Shaping a nanobody against a Bacillales histidine kinase

The target is a histidine kinase from Bacillales, possibly a single domain of it, with this sequence: MDQAQKQEWYGQVASLCQSKAEEFAMLGYENVTAEEVWECVVSSYKEFPPLHRLVNDVLSLKPNKYMNYLMIQMYKNS

The site centres on a helical face rich in methionine and leucine, running from target Pro63 to Asn77. Beside it lie a loop around Tyr29 and the acidic residues Glu36 and Glu39.

The binder is a nanobody that starts as: EVQVVESGGGLVQPGGSLRLSCAASGFTFSTSLYLLGWYRQAPGNQHERVAIIIAAGMRNYPDSVKGRFTISRDNAKNTGYLQMNSLKSEDTAVYYCAALVRDGGYHSYWGQGTQVTVSS

Here is the predicted structure of the unmutated complex.
Amino acid sequence: MDQAQKQEWYGQVASLCQSKAEEFAMLGYENVTAEEVWECVVSSYKEFPPLHRLVNDVLSLKPNKYMNYLMIQMYKNS
Amino acid sequence: EVQVVESGGGLVQPGGSLRLSCAASGFTFSTSLYLLGWYRQAPGNQHERVAIIIAAGMRNYPDSVKGRFTISRDNAKNTGYLQMNSLKSEDTAVYYCAALVRDGGYHSYWGQGTQVTVSS
Repeated sequence: MDQAQKQEWYGQVASLCQSKAEEFAMLGYENVTAEEVWECVVSSYKEFPPLHRLVNDVLSLKPNKYMNYLMIQMYKNS
Repeated sequence: EVQVVESGGGLVQPGGSLRLSCAASGFTFSTSLYLLGWYRQAPGNQHERVAIIIAAGMRNYPDSVKGRFTISRDNAKNTGYLQMNSLKSEDTAVYYCAALVRDGGYHSYWGQGTQVTVSS
């Protein structure tokens, strides 16, 4: 995924990612940042989706999916 | 210079307890740790996840250790722990501490391992 294009897409949903991070904090999962939400959501994309799919995927992200994402990063970044 | 180093392994009888420690250097838990994990490997087997804790505080265990093992961390001491209770012979393995660290991205660091042997 092109870094410049990825950054442009983040600009379009950054406030949604921040809202999701705040939702996680209200559930007791503090210290999750908007950028970490973003990286988690986009990690499964091979190509950029339509904006409405991206918005839906941010809104539907749950804490257990975020934890599973981090477990995957353990193996990928060894 | 980022390292995690395990300690506390040893020989213990079935039903016994051990507490493993994971001392981190070259990064700090409070600012740079995404995930701390304990993994184990018995001879002839693949690595098995034993416990994880993410920076947000959520913990996860496989059914094989749930209720017996507890992961924790002490950010002030930059140290993670695995409390292992009600140990069984099946728990015999080399136990590894692993950390997923914020380092311009994601980077994983693995300790050298500590042997835990559960034998009567």

Residues are numbered sequentially along each chain, without an antibody scheme. All structures and effects on binding here are computed rather than measured, and may be mistaken. Each variant is made from, and compared with, the best design so far, called the template.

What does Leu100Phe do in the binder's CDR3? The modelled interaction gets much weaker. Leucine rests against target Leu70, Gln73 and Met74, whereas the variant has no reliable placement on the target. A rigid ring may be too bulky for this spot.

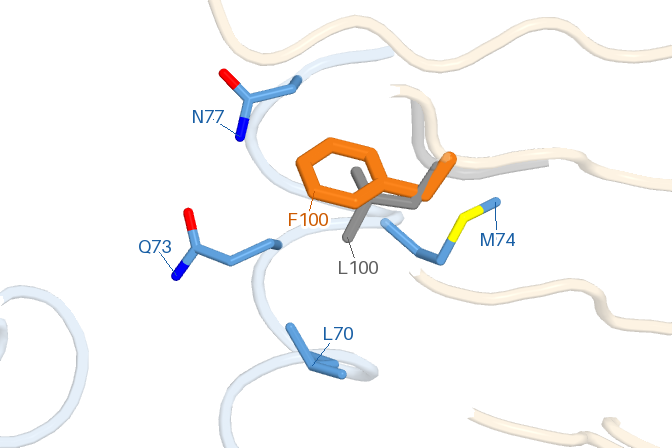
Leu100Phe is overlaid on the template's pose, with the old side chain gray, the new one orange, and target Leu70, Gln73, Met74 and Asn77 blue. Only one of the repeated predictions is pictured each time, with dashes for its possible hydrogen bonds; the text counts only contacts that most of the models share.

How do Arg59Ile in CDR2 and His107Lys in CDR3 fare together? They strengthen the modelled interaction, and this variant becomes the template. Before and after, position 59 only grazes target Met67 and position 107 only grazes target Asn77, so the contacts do not explain the gain.

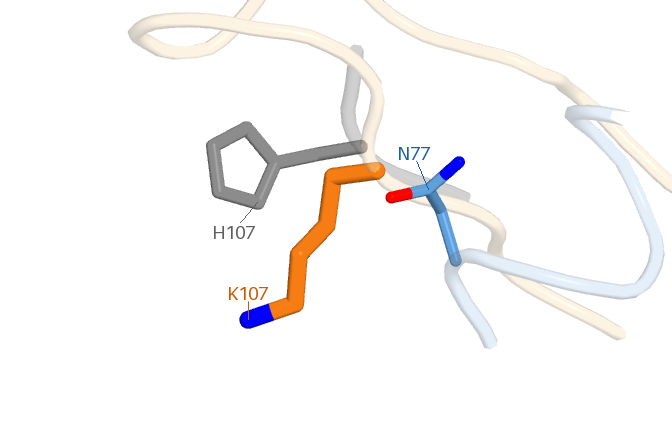
His107Lys is shown beside target Asn77.

What follows from Leu100Met and Arg102Tyr, both in CDR3? A much weaker modelled interaction results, with no dependable pose. Tyrosine cannot replace the salt bridge from Arg102 to target Glu36, and flexible methionine may fit the helix less snugly than leucine. Either could be responsible.

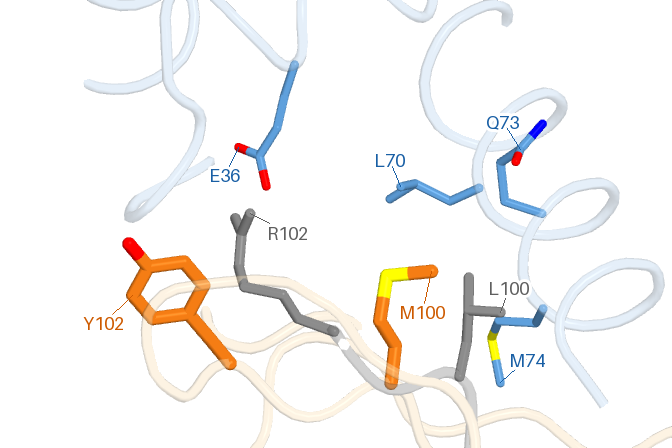
Leu100Met and Arg102Tyr appear with target Glu36, Leu70, Gln73 and Met74.

What if each CDR takes one mutation, with Leu35Ile, Ala56Ser and Ser108Leu? The modelled interaction weakens sharply, and the binder's position becomes uncertain. In the template, Leu35 meets target Leu70 and Met71, Ala56 meets target Tyr29, and Ser108 hydrogen-bonds to the backbone of target Met74. Losing that hydroxyl is one plausible cause, though no mutation is isolated.

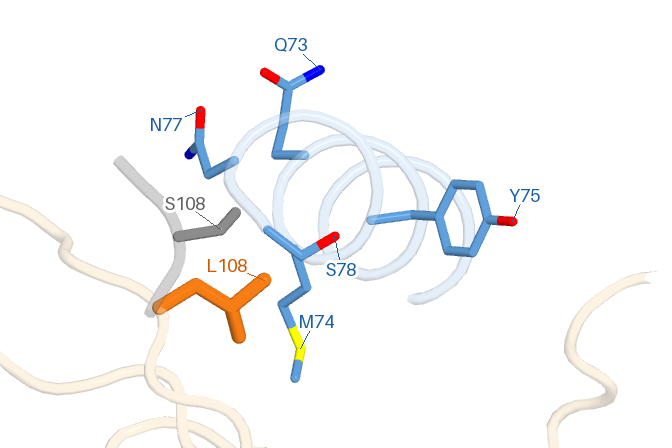
Ser108Leu is drawn near target Gln73, Met74, Tyr75, Asn77 and Ser78.

How does Tyr106Trp in CDR3 compare? The modelled interaction gets stronger, and the mutation joins the template. Both rings lie against target Tyr69, Leu70, Gln73 and Asn77, but tryptophan adds a hydrogen bond to Tyr69, which tyrosine makes in the starting design but not in the outgoing template. The broader ring may cover the helix better, outweighing the loss of binder Arg102's salt bridge to target Glu36.

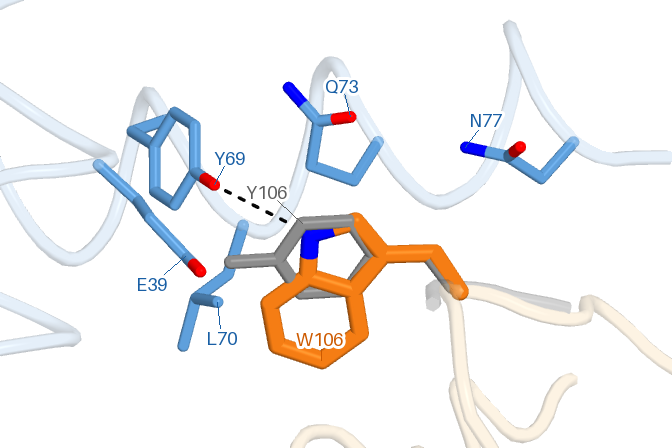
Tyr106Trp is shown with target Glu39, Tyr69, Leu70, Gln73 and Asn77.

What comes of pairing Ala56Ile with Trp106Leu? The modelled interaction becomes weaker. Ile56 reaches beyond target Tyr29 to Val32 and Tyr66 but loses a backbone hydrogen bond with target Glu30. Of tryptophan's partners, Leu106 keeps only Gln73. New polar contacts from binder Arg102 and Ser108 apparently do not compensate.

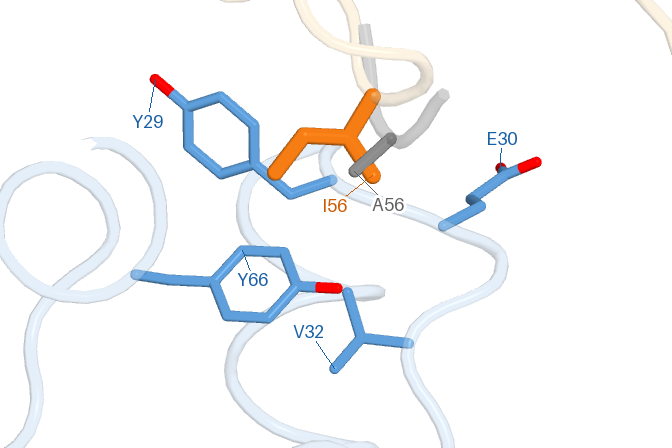
Ala56Ile appears among target Tyr29, Glu30, Val32 and Tyr66.

What is the effect of Asn60Glu in CDR2 with Arg102Trp? Together they make the modelled interaction much weaker. Position 60 gives up its packing against target Met67 for glancing contact. Arg102, now paired with target Glu39, trades that salt bridge for ring contacts with target Glu35 and Glu39, probably a poor exchange on an acidic surface. Binder Tyr34 also loses hold of target Glu36.

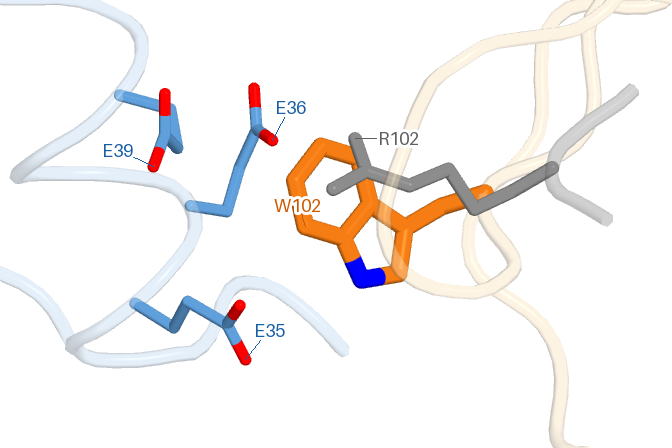
Arg102Trp is drawn with target Glu35, Glu36 and Glu39.

What does Trp106Glu do alone? It greatly weakens the modelled interaction, leaving no trustworthy pose. Glutamate lacks the broad surface that tryptophan spreads over target Tyr69, Leu70, Gln73 and Asn77, and its charge is probably costly to shield from water there.

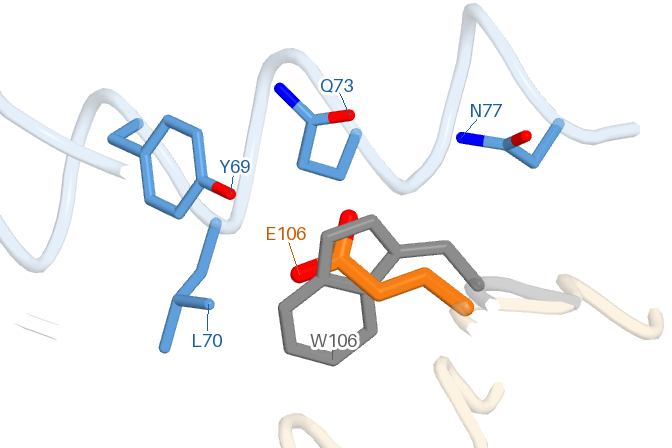
Trp106Glu is overlaid on the template's pose beside target Tyr69, Leu70, Gln73 and Asn77.

How does the design respond to Ser108Asn? Its modelled interaction gets weaker. Serine hydrogen-bonds to the target backbone at Met74 and Asn77, while asparagine does so at Gln73 and Asn77. Binder Trp106 loses contact with target Asn77, and framework Trp110 loses a hydrogen bond to target Ser78, suggesting that the larger side chain disturbs its neighbours.

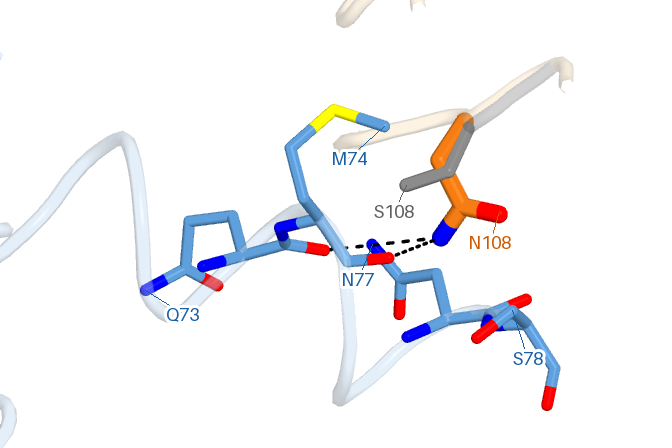
Ser108Asn is shown with target Gln73, Met74, Asn77 and Ser78.

What happens with Tyr34Phe in CDR1 plus Ile59Glu? The modelled interaction is much weaker. Tyr34 touches and hydrogen-bonds to target Glu36, while phenylalanine, lacking the hydroxyl, finds no lasting partner here. Position 59 still only brushes target Met67, although its new charge could also matter.

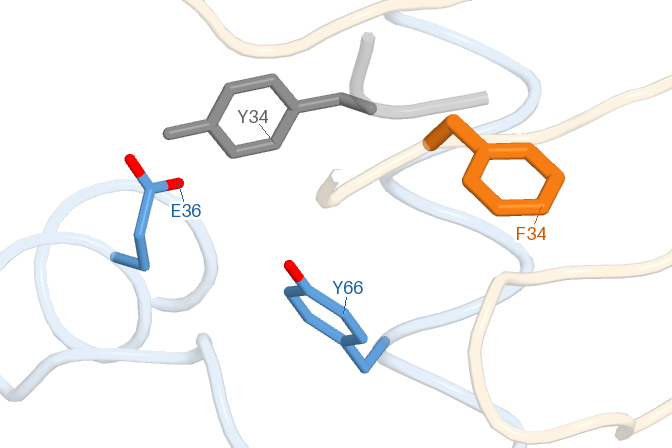
Tyr34Phe appears near target Glu36 and Tyr66.

Where do Ala55Ser and Asn60Asp in CDR2, with Asp103Arg in CDR3, lead? They give a weaker modelled interaction. Asp60 scarcely reaches target Met67, on which asparagine rests, and neither Ser55 nor Arg103 holds a steady contact. Binder Tyr34 and Ala56 also lose their hydrogen bonds to target Glu36 and Glu30, so some of the cost may be indirect.

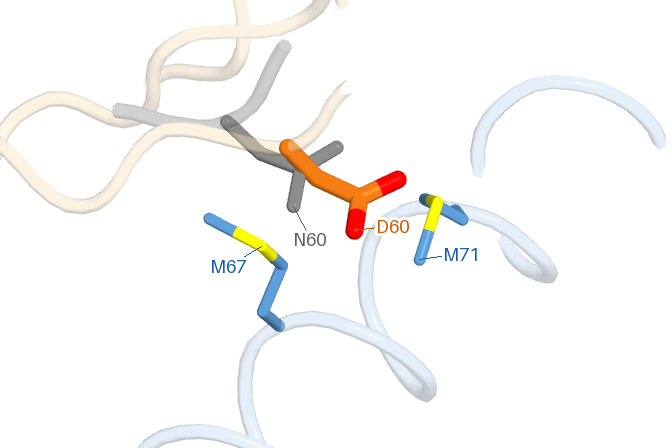
Asn60Asp is drawn beside target Met67 and Met71.

What about Tyr34Trp with Arg102His? The modelled interaction weakens greatly, and no convincing pose emerges. Both of the binder's polar links to the acidic patch change at once: the hydroxyl bonded to target Glu36 disappears, and a mostly neutral histidine replaces the charge paired with target Glu39.

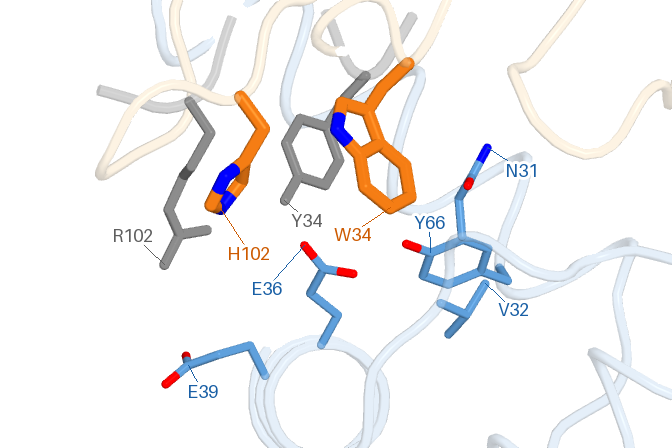
Tyr34Trp and Arg102His are shown with target Asn31, Val32, Glu36, Glu39 and Tyr66.

How do Ala55Ser and Ser108Gly turn out? The modelled interaction gets much weaker, without a settled placement. Ala55 only skims target Glu30 and Asn31, whereas Ser108 grips the end of the target helix. Glycine removes its hydroxyl and may loosen CDR3, though Ala55Ser could share the blame.

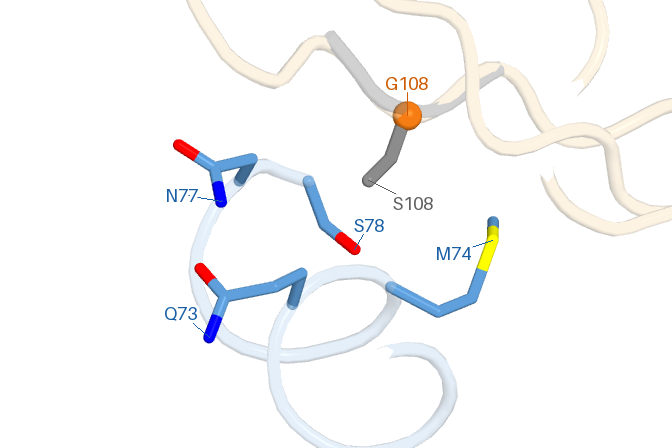
Ser108Gly is overlaid on the template's pose near target Gln73, Met74, Asn77 and Ser78.

What results when Tyr34Phe accompanies Ile54Val and Ala55Ile in CDR2? The modelled interaction becomes far weaker. Phe34 touches target Asn31, Glu36 and Leu70 this time but cannot hydrogen-bond to Glu36. The shorter Val54 loses target Tyr66, and the packing of Ile55 against target Asn31 seems insufficient to offset these losses.

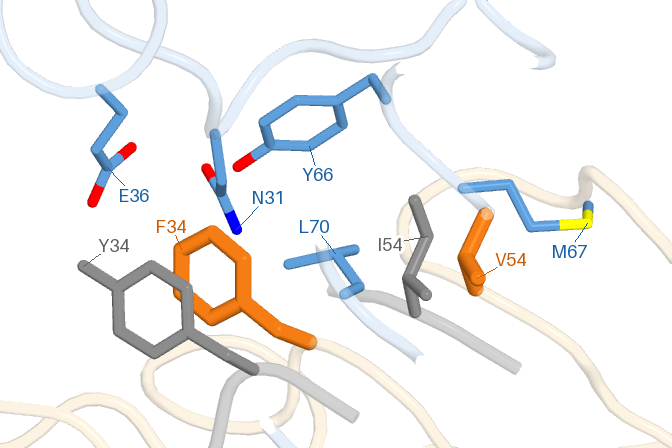
Tyr34Phe and Ile54Val appear with target Asn31, Glu36, Tyr66, Met67 and Leu70.

What does Leu35Lys in CDR1 do alongside Leu100Phe? The pair makes the modelled interaction much weaker and the pose unreliable. Lysine brings a charge to where leucine meets the nonpolar target residues Leu70, Met71 and Met74. That looks unfavorable, but Leu100Phe alone is already very costly in the starting design, so lysine's share is unknown.

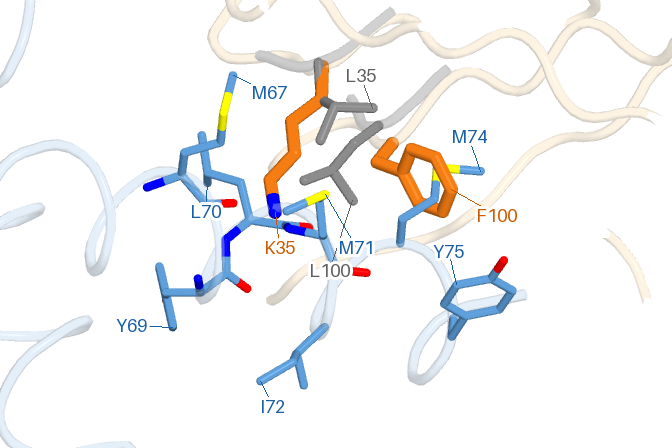
Leu35Lys and Leu100Phe are overlaid on the template's pose by target residues including Met67, Leu70, Met71 and Met74.

How does the combination of Asn60Met and Leu100Asp fare? Its modelled interaction is far weaker, with no credible pose. Aspartate puts a charge where leucine covers target Leu70, Gln73 and Met74, a likely penalty. The effect of Met60, at a position facing target Met67, cannot be separated from it.

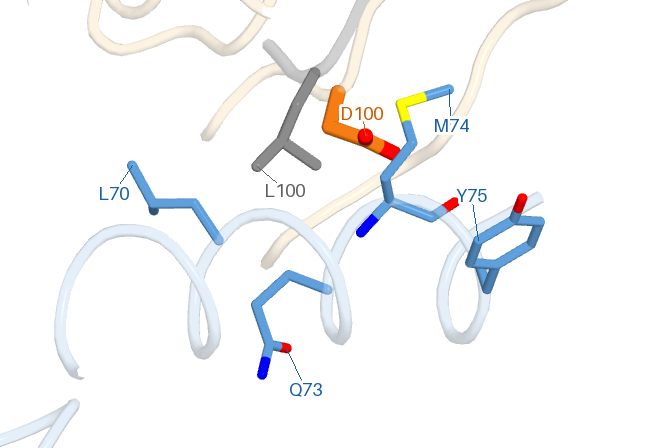
Leu100Asp is overlaid on the template's pose with target Leu70, Gln73, Met74 and Tyr75.

What do Ile54Asn, Ala55Gln and Trp106Tyr do together? The modelled interaction gets stronger, and all three enter the template. Gln55 rests on target Asn31 and hydrogen-bonds to its backbone and to target Tyr66. Asn54 keeps target Met67 and Leu70 but loses Tyr66, while binder Met58 gains target Phe24 and Tyr66. Tyr106 retains only target Gln73 and Asn77. Since tryptophan beats tyrosine when compared alone, the gain probably comes from the CDR2 pair.

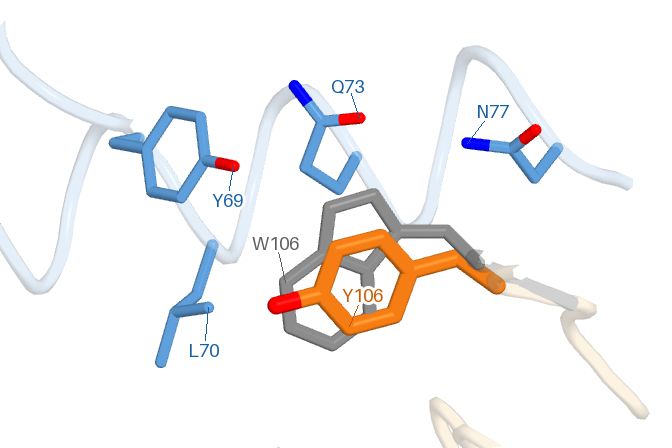
Trp106Tyr is shown with target Tyr69, Leu70, Gln73 and Asn77.

This variant is the best overall, with a modelled interaction much stronger than at the start and a confidently predicted interface. It carries Ile54Asn, Ala55Gln, Arg59Ile and His107Lys, with position 106 back at tyrosine: EVQVVESGGGLVQPGGSLRLSCAASGFTFSTSLYLLGWYRQAPGNQHERVAIINQAGMINYPDSVKGRFTISRDNAKNTGYLQMNSLKSEDTAVYYCAALVRDGGYKSYWGQGTQVTVSS

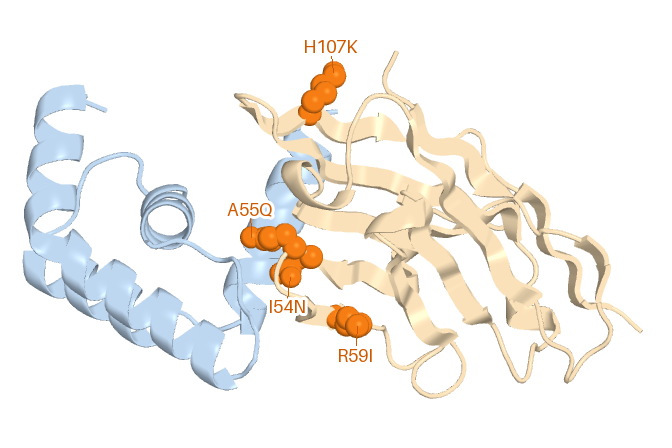
The whole complex shows the target in pale blue and the binder in pale orange, with side chains that differ from the start as orange spheres.

The predictions favor a nonpolar centre, with binder Leu35, Ile52, Met58 and Leu100 covering target Met67, Leu70, Met71 and Met74. Every variant that replaces Leu100 fares much worse. Position 106 does best with an aromatic ring along the helix, and position 108 with a small serine that bonds to the target backbone.

Around that centre, the predictions favor a hydroxyl at binder Tyr34 and a positive charge at Arg102 facing the target's glutamates, plus Asn54 with Gln55, which reaches target Asn31 and Tyr66. These preferences are less certain because they come from combined mutations, as does the unexplained benefit of Ile59 with Lys107. The changes to avoid in the binder are a ring at 100, charges against the nonpolar helix face, acidic residues at 60, and either enlarging or removing the side chain at 108.